The target is a thioesterase family protein from Nocardiaceae.

Target sequence: MTERKTFTCTLEVRWADSDRLGHVNNTKFVEYMQEARIKFLQSGPFARGAVVVRKMDVEFLRPLKDDSGPITVAISVLHVGNSSYTLRHVITDVQGHPCGSGDAVLVGFDPRTETARPLSAEERAVLEEYVAAPVA

Starting minibinder: DNPYRSLFGMRVIVEVEKVADDLFVVTVRVRRRGRREDWIIRIYIPGKAADVGFAVDNRGRLTVIVVIIDNDGRPHTFIRILQLPPN

Modelled complex:
Amino acid sequence: MTERKTFTCTLEVRWADSDRLGHVNNTKFVEYMQEARIKFLQSGPFARGAVVVRKMDVEFLRPLKDDSGPITVAISVLHVGNSSYTLRHVITDVQGHPCGSGDAVLVGFDPRTETARPLSAEERAVLEEYVAAPVA
Amino acid sequence: DNPYRSLFGMRVIVEVEKVADDLFVVTVRVRRRGRREDWIIRIYIPGKAADVGFAVDNRGRLTVIVVIIDNDGRPHTFIRILQLPPN
């Protein structure tokens, strides 16, 4: 009976995020994902700035407008490796429509040695709460 | 009319791979609805470590942001602006 968690947070669509026609610039989709990711990582034992993003894989599904908010960003964990993990971000507008989806591969990083680091046991434990049962 | 209004249904993949000592390739891959082939650009950047992000605006400009640690241990930000082809 493994329970999979999903982290969610709600973000406002700020007036400065949109153009004169009320359309949110696509640059903000990745920024909203990053804002949510920071909040997710601050709720656990993660060291700030101790990861790098190796890969971003983002699909733009529906436009956002200045009245699409508050938006919800849902984060789940797709995979936990020795030094890396994959987060899925889904942006949903106030009406419940998925507007963007993005997978980020993050790698633990030690800035003093400039090398990859293994995930700590505490980091792994938190990430694994958000992963479904492992595949065989 | 925005010739890039169909940017939705698009998928952007930016990935960093170490290809030699002190050398990374950043591969930018864009998949669009109705296209069989991906649009692919490779950017080779010297450095010891890399962190990657991107943004795409409503005019189809894709900004790739790469933060690298150079051989002297200093961080540098590289920005490459790419224009997506029209639909």

All structures and binding effects described here are computed, not measured.

## Design 1

Binder Asp51 packs on target Val52 and hydrogen-bonds to the backbone of target Val53. Is p.Asp51Tyr predicted to improve on the parent, the best design so far?

Prediction: No, a step backward. Tyrosine keeps the packing but loses the hydrogen bond, which probably matters, and binder Ala49 leaves target Phe109.

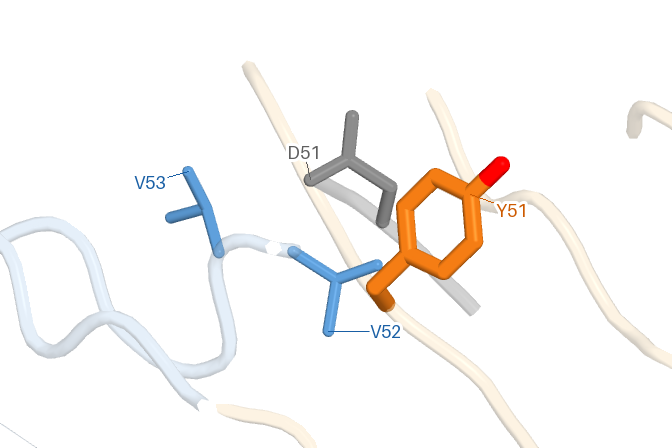
p.Asp51Tyr near target Val52 and Val53, with the old side chain gray, the new one orange and target residues blue. Dashes in these pictures mark polar contacts in a single prediction; a bond that most other predictions lack is treated as absent in the text.

## Design 2

Binder Phe54 packs on target Val30, Met56, Val58 and Phe60, while binder Gly73 grazes target Glu114. Would p.Phe54Met/p.Gly73Asp be a stronger or weaker candidate?

Prediction: Neither; it seems equivalent, so the parent stays. Methionine keeps only Met56 and Val58, and Asp73 brings a like charge near Glu114. New links may compensate: binder Lys48 forms a salt bridge with Glu114, and binder Asn58 a hydrogen bond to target Asn26.

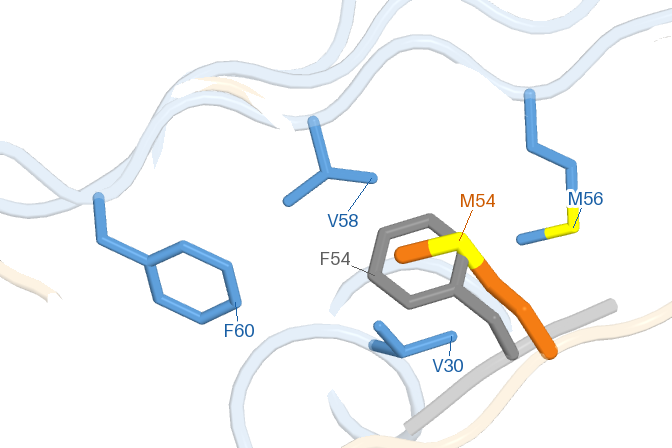
p.Phe54Met with target Val30, Met56, Val58 and Phe60.

## Design 3

Binder Val14 pairs backbone to backbone with target Met56. Any binding penalty expected from p.Val14Ile?

Prediction: Yes, a penalty. The pairing survives, so the contacts do not explain it.

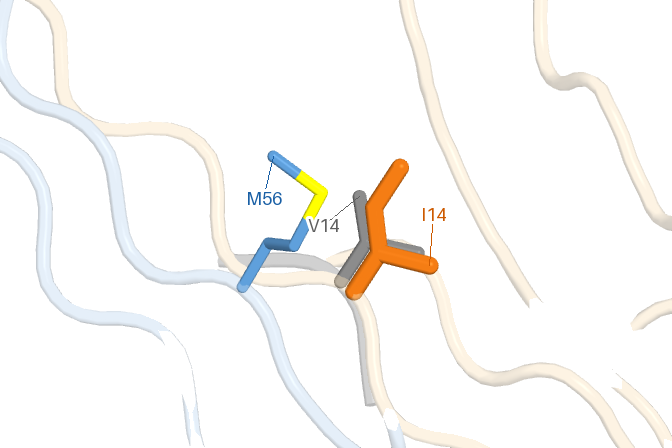
p.Val14Ile beside target Met56.

## Design 4

Binder Asp57 only brushes target Asn25 and Thr27. Should p.Asp57Ser improve on the parent?

Prediction: No, it does worse. Serine brushes the same residues. Binder Met10 stops packing on target Phe60, but that also happens in Design 2 with no net cost, leaving the cause unclear.

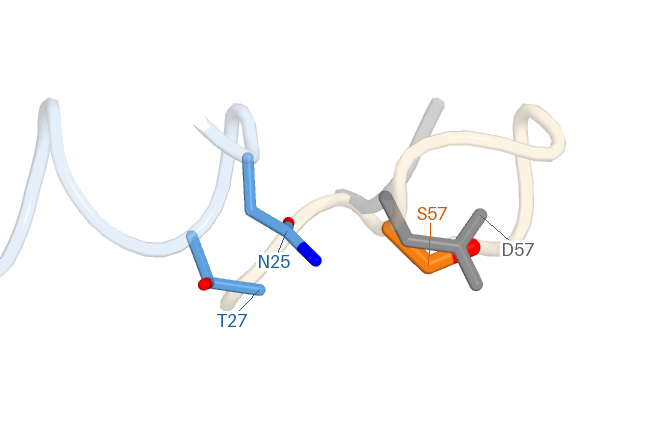
p.Asp57Ser near target Asn25 and Thr27.

## Design 5

Binder Glu15 packs on target Lys55 and forms a salt bridge with it. Does p.Glu15Lys make a stronger or weaker candidate?

Prediction: Weaker, it seems. The packing remains, but two positive charges now face each other, a likely cost.

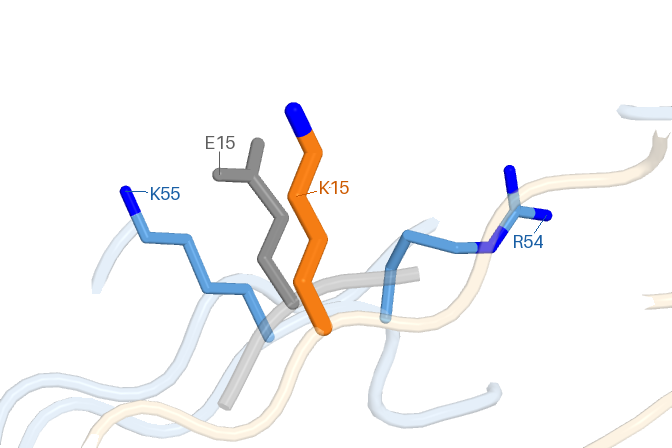
p.Glu15Lys with target Arg54 and Lys55.

## Design 6

Binder Leu7 grazes target Asn26 and Phe60, and binder Ala49 packs on target Phe109. The binder's Tyr44 and Pro85 make no steady contact. Is a penalty expected from p.Leu7Asn/p.Tyr44Arg/p.Ala49Asp/p.Pro85Leu?

Prediction: Yes, a large one. Asn7 grazes only Asn26, and Asp49 still meets Phe109. A carboxylate may sit poorly against that ring, but no mutation is isolated.

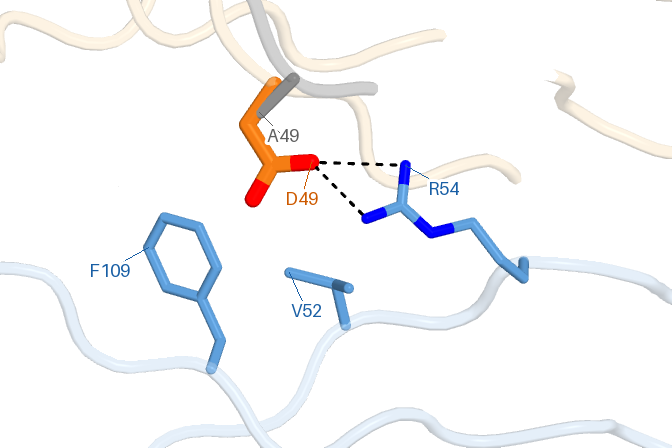
p.Ala49Asp with target Val52, Arg54 and Phe109.

## Design 7

Binder Ile13 packs on target Lys55 and Asp57. Binder Val56 pairs with the backbone of target Thr27 and packs on target Phe60. Is p.Ile13Phe/p.Val56Leu predicted to be an improvement?

Prediction: No, a long step backward. Both larger residues keep these contacts. Crowding is possible, but the contacts reveal no culprit.

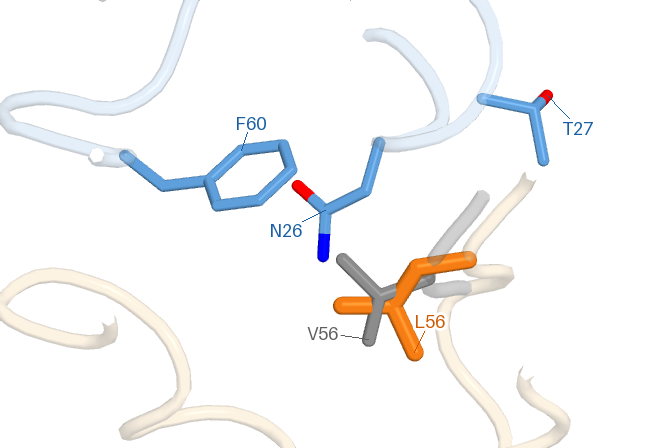
p.Val56Leu with target Asn26, Thr27 and Phe60.

## Design 8

The binder's Val12 pairs with the backbone of target Val58, while its Glu15, Ala49 and Val56 meet target Lys55, Phe109 and Thr27/Phe60, respectively. Would p.Val12Lys/p.Glu15Tyr/p.Ala49Leu/p.Val56Gln be stronger or weaker?

Prediction: Much weaker, it seems, with no reliable placement on the target. Replacing strand valines with long polar residues while removing a salt bridge may be too disruptive.

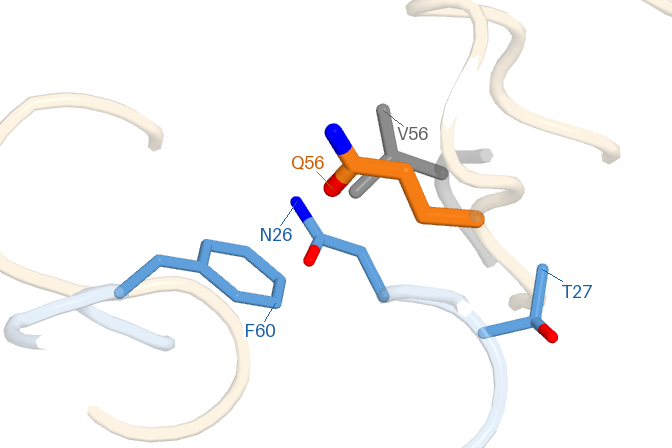
p.Val56Gln, laid onto the parent's pose, with target Asn26, Thr27 and Phe60.

## Design 9

Binder Phe8, in a loop, packs on target Phe29 and Phe60 through Pro63. The binder's Asp51 and Val52 hydrogen-bond to the backbone of target Val53, and its Gly73 grazes target Glu114. Any expected penalty from p.Phe8Met/p.Asp51Arg/p.Val52Gln/p.Gly73Ser?

Prediction: Yes, a heavy one. Met8 loses Phe29, Ser73 makes no steady contact, and Arg51 and Gln52 merely skim the target. Losing the hydrogen bonds to Val53 plausibly loosens that end of the interface.

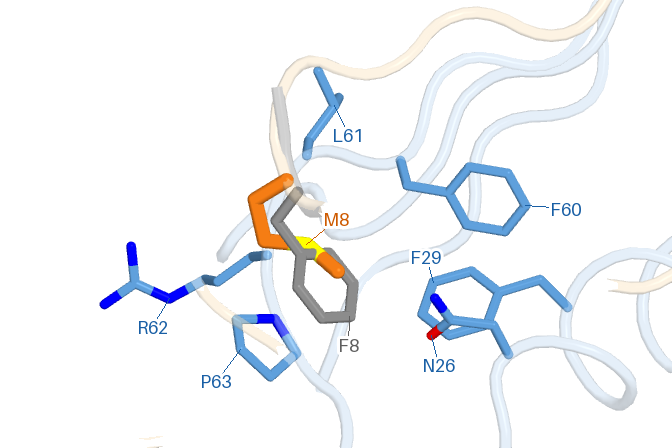
p.Phe8Met with target Asn26, Phe29, Phe60, Leu61, Arg62 and Pro63.

## Design 10

Binder Ile13 rests on target Lys55 and Asp57, binder Asp51 bonds to target Val53, binder Phe54 covers a hydrophobic patch, and binder Gly73 grazes target Glu114. Should p.Ile13Lys/p.Asp51Val/p.Phe54Val/p.Gly73Asn improve on the parent?

Prediction: No, it is far worse, and its position on the target is uncertain. Valine can neither hydrogen-bond through its side chain at 51 nor match the ring's reach at 54; either could contribute.

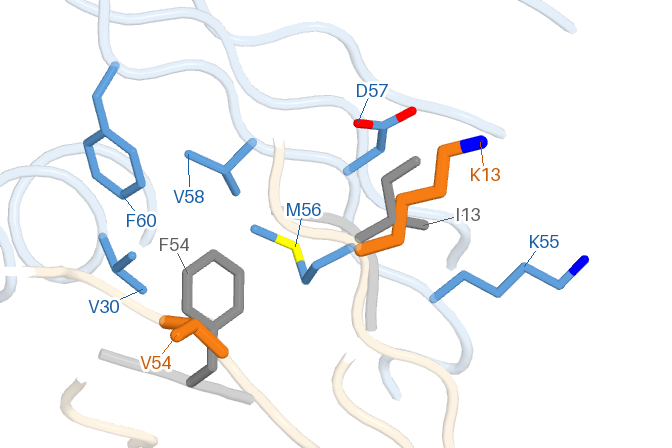
p.Phe54Val and p.Ile13Lys with target Val30, Lys55, Met56, Asp57, Val58 and Phe60.

## Design 11

The binder's Phe8, Met10 and Phe54 all pack on target Phe60, and its Glu15 pairs with target Lys55. Is p.Phe8Trp/p.Met10Thr/p.Glu15Lys/p.Phe54Ile a stronger or weaker candidate?

Prediction: Far weaker, it seems. Trp8 trades target Phe29 for Asn26, Thr10 keeps only its backbone bond, and Ile54 loses target Met56 and Phe60. Thinner packing probably adds to the charge reversal already seen in Design 5.

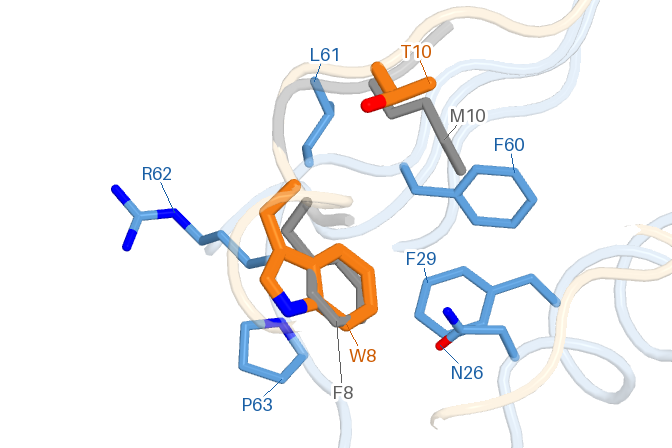
p.Phe8Trp and p.Met10Thr with target Asn26, Phe29, Phe60, Leu61, Arg62 and Pro63.

## Design 12

Binder Asp51 accepts a hydrogen bond from the backbone of target Val53. Is a penalty expected from p.Asp51Glu?

Prediction: None, and no bonus either, so the parent stays. Glutamate keeps the bond and packs on target Val52 and Val53. Set against tyrosine, this suggests that the carboxylate matters more than its exact reach.

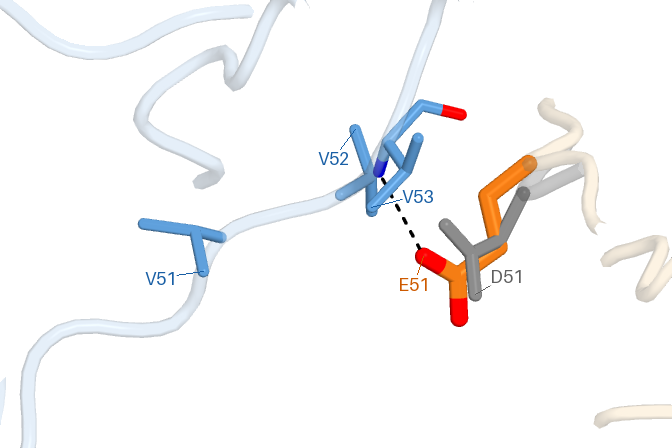
p.Asp51Glu with target Val51, Val52 and Val53.

## Design 13

Binder Gly53 lies in an interface strand without steadily touching the target. Is p.Gly53Thr predicted to improve on the parent?

Prediction: Yes, an improvement, and it becomes the parent. Threonine lightly touches target Val30, Gln34 and Met56. It may fill a small gap, and its branched side chain favors a strand more than flexible glycine does.

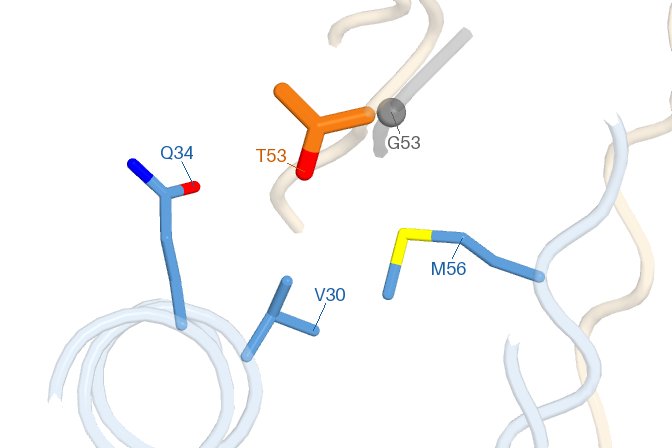
p.Gly53Thr with target Val30, Gln34 and Met56.

## Design 14

In this parent, binder Phe8 packs on target Asn26, Phe29 and Phe60 through Pro63. The binder's Ile13 and Glu15 rest on target Lys55, Ile13 also on target Asp57, and binder Asn58 brushes target Asp19, Asn25 and Asn26. Would p.Phe8Leu/p.Ile13Gln/p.Glu15Asp/p.Asn58Ser be stronger or weaker?

Prediction: Weaker, it seems. Leu8 holds only target Arg62 and Pro63, and Ser58 brushes only Asn25. Asp15 stays on Lys55, while Gln13 leaves it but hydrogen-bonds to Asp57. The lost aromatic packing may outweigh that bond.

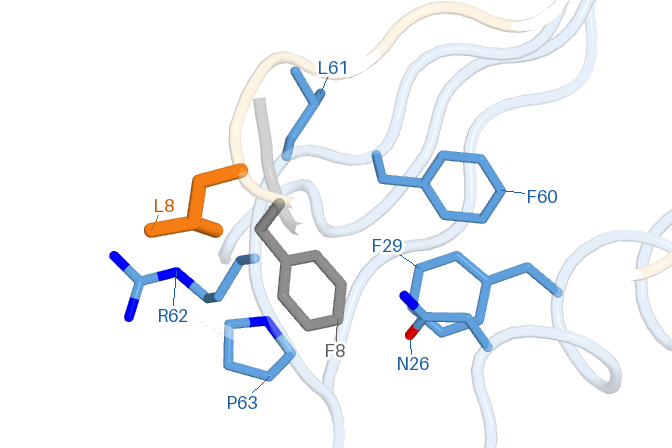
p.Phe8Leu with target Asn26, Phe29, Phe60, Leu61, Arg62 and Pro63.

## Design 15

Binder Ile45 makes no steady contact, and binder Val56 now only pairs with the backbone of target Thr27. Any expected penalty from p.Ile45Val/p.Val56Leu?

Prediction: None; it's a bonus, and both mutations carry forward. Leu56 reaches target Phe60 as binder Met10 leaves it. Binder Tyr4 gains target Pro63, and binder Glu15 regains its salt bridge with target Lys55. Leucine's reach may help, which casts suspicion on Phe13 in Design 7, although the backgrounds differ.

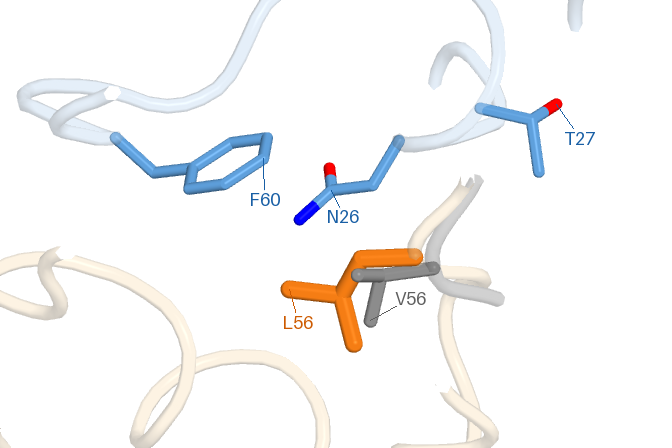
p.Val56Leu with target Asn26, Thr27 and Phe60.

## Design 16

Binder Ile13 packs on target Lys55 and Asp57, while the binder's Pro3, Arg5 and Tyr44 make no steady contact. Should p.Pro3Ser/p.Arg5His/p.Ile13Thr/p.Tyr44Arg improve on the parent?

Prediction: Yes, and all four mutations are kept. Thr13 preserves the packing and adds a hydrogen bond to Asp57, while His5 grazes target His23 and Pro63. Ser3 and Arg44 make no steady contact. A small polar residue plausibly suits the charged surroundings of position 13, but its share is not isolated.

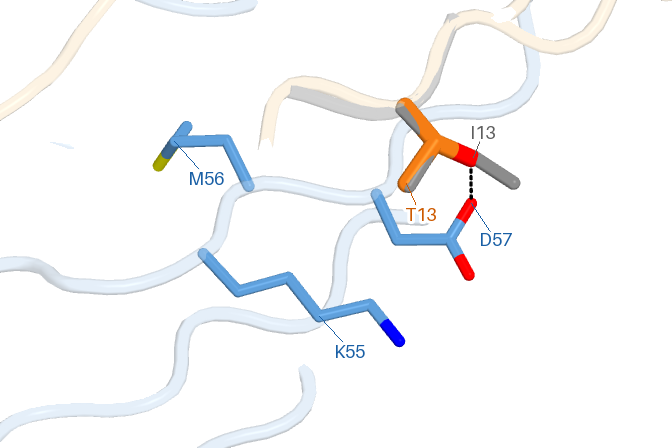
p.Ile13Thr with target Lys55, Met56 and Asp57.

## What the target wants

Design 16 is the best overall, with a confidently modelled interface, and is predicted to be far better than the start.

Final sequence: DNSYHSLFGMRVTVEVEKVADDLFVVTVRVRRRGRREDWIIRIRVPGKAADVTFALDNRGRLTVIVVIIDNDGRPHTFIRILQLPPN

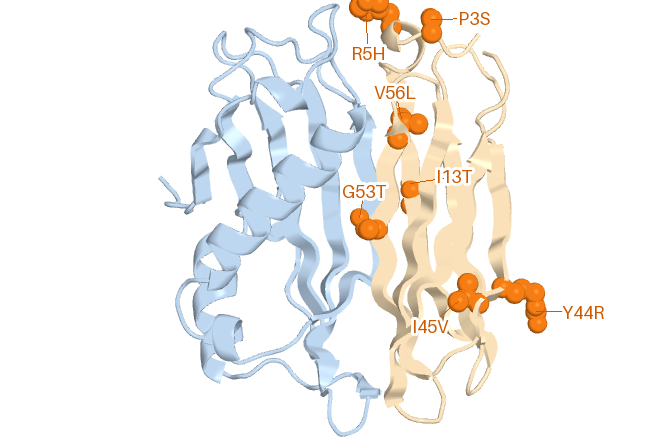
The final complex, with the target pale blue, the binder pale orange and side chains that differ from the start as orange spheres.

The predictions favor a binder that pairs its backbone with the target's. Binder residues 9 to 16 run along target Phe60 to Arg54, binder Val52 pairs with target Val53, and binder Leu56 with target Thr27.

They also favor hydrophobic side chains around target Phe60: phenylalanine at binder positions 8 and 54 and, in the final background, leucine at 56. Methionine at 54 is tolerated alongside Asp73. On the polar side, the best design sets its Arg11 and Thr13 against target Asp57, and its Glu15 against target Lys55. Binder position 51 suits an acid that reaches the Val53 backbone, and 53 prefers threonine to glycine.

The predictions argue against lysine at binder position 15, tyrosine at 51, isoleucine at 14 and serine at 57. Every design that replaces binder Phe8 also fares worse, though always with other mutations present.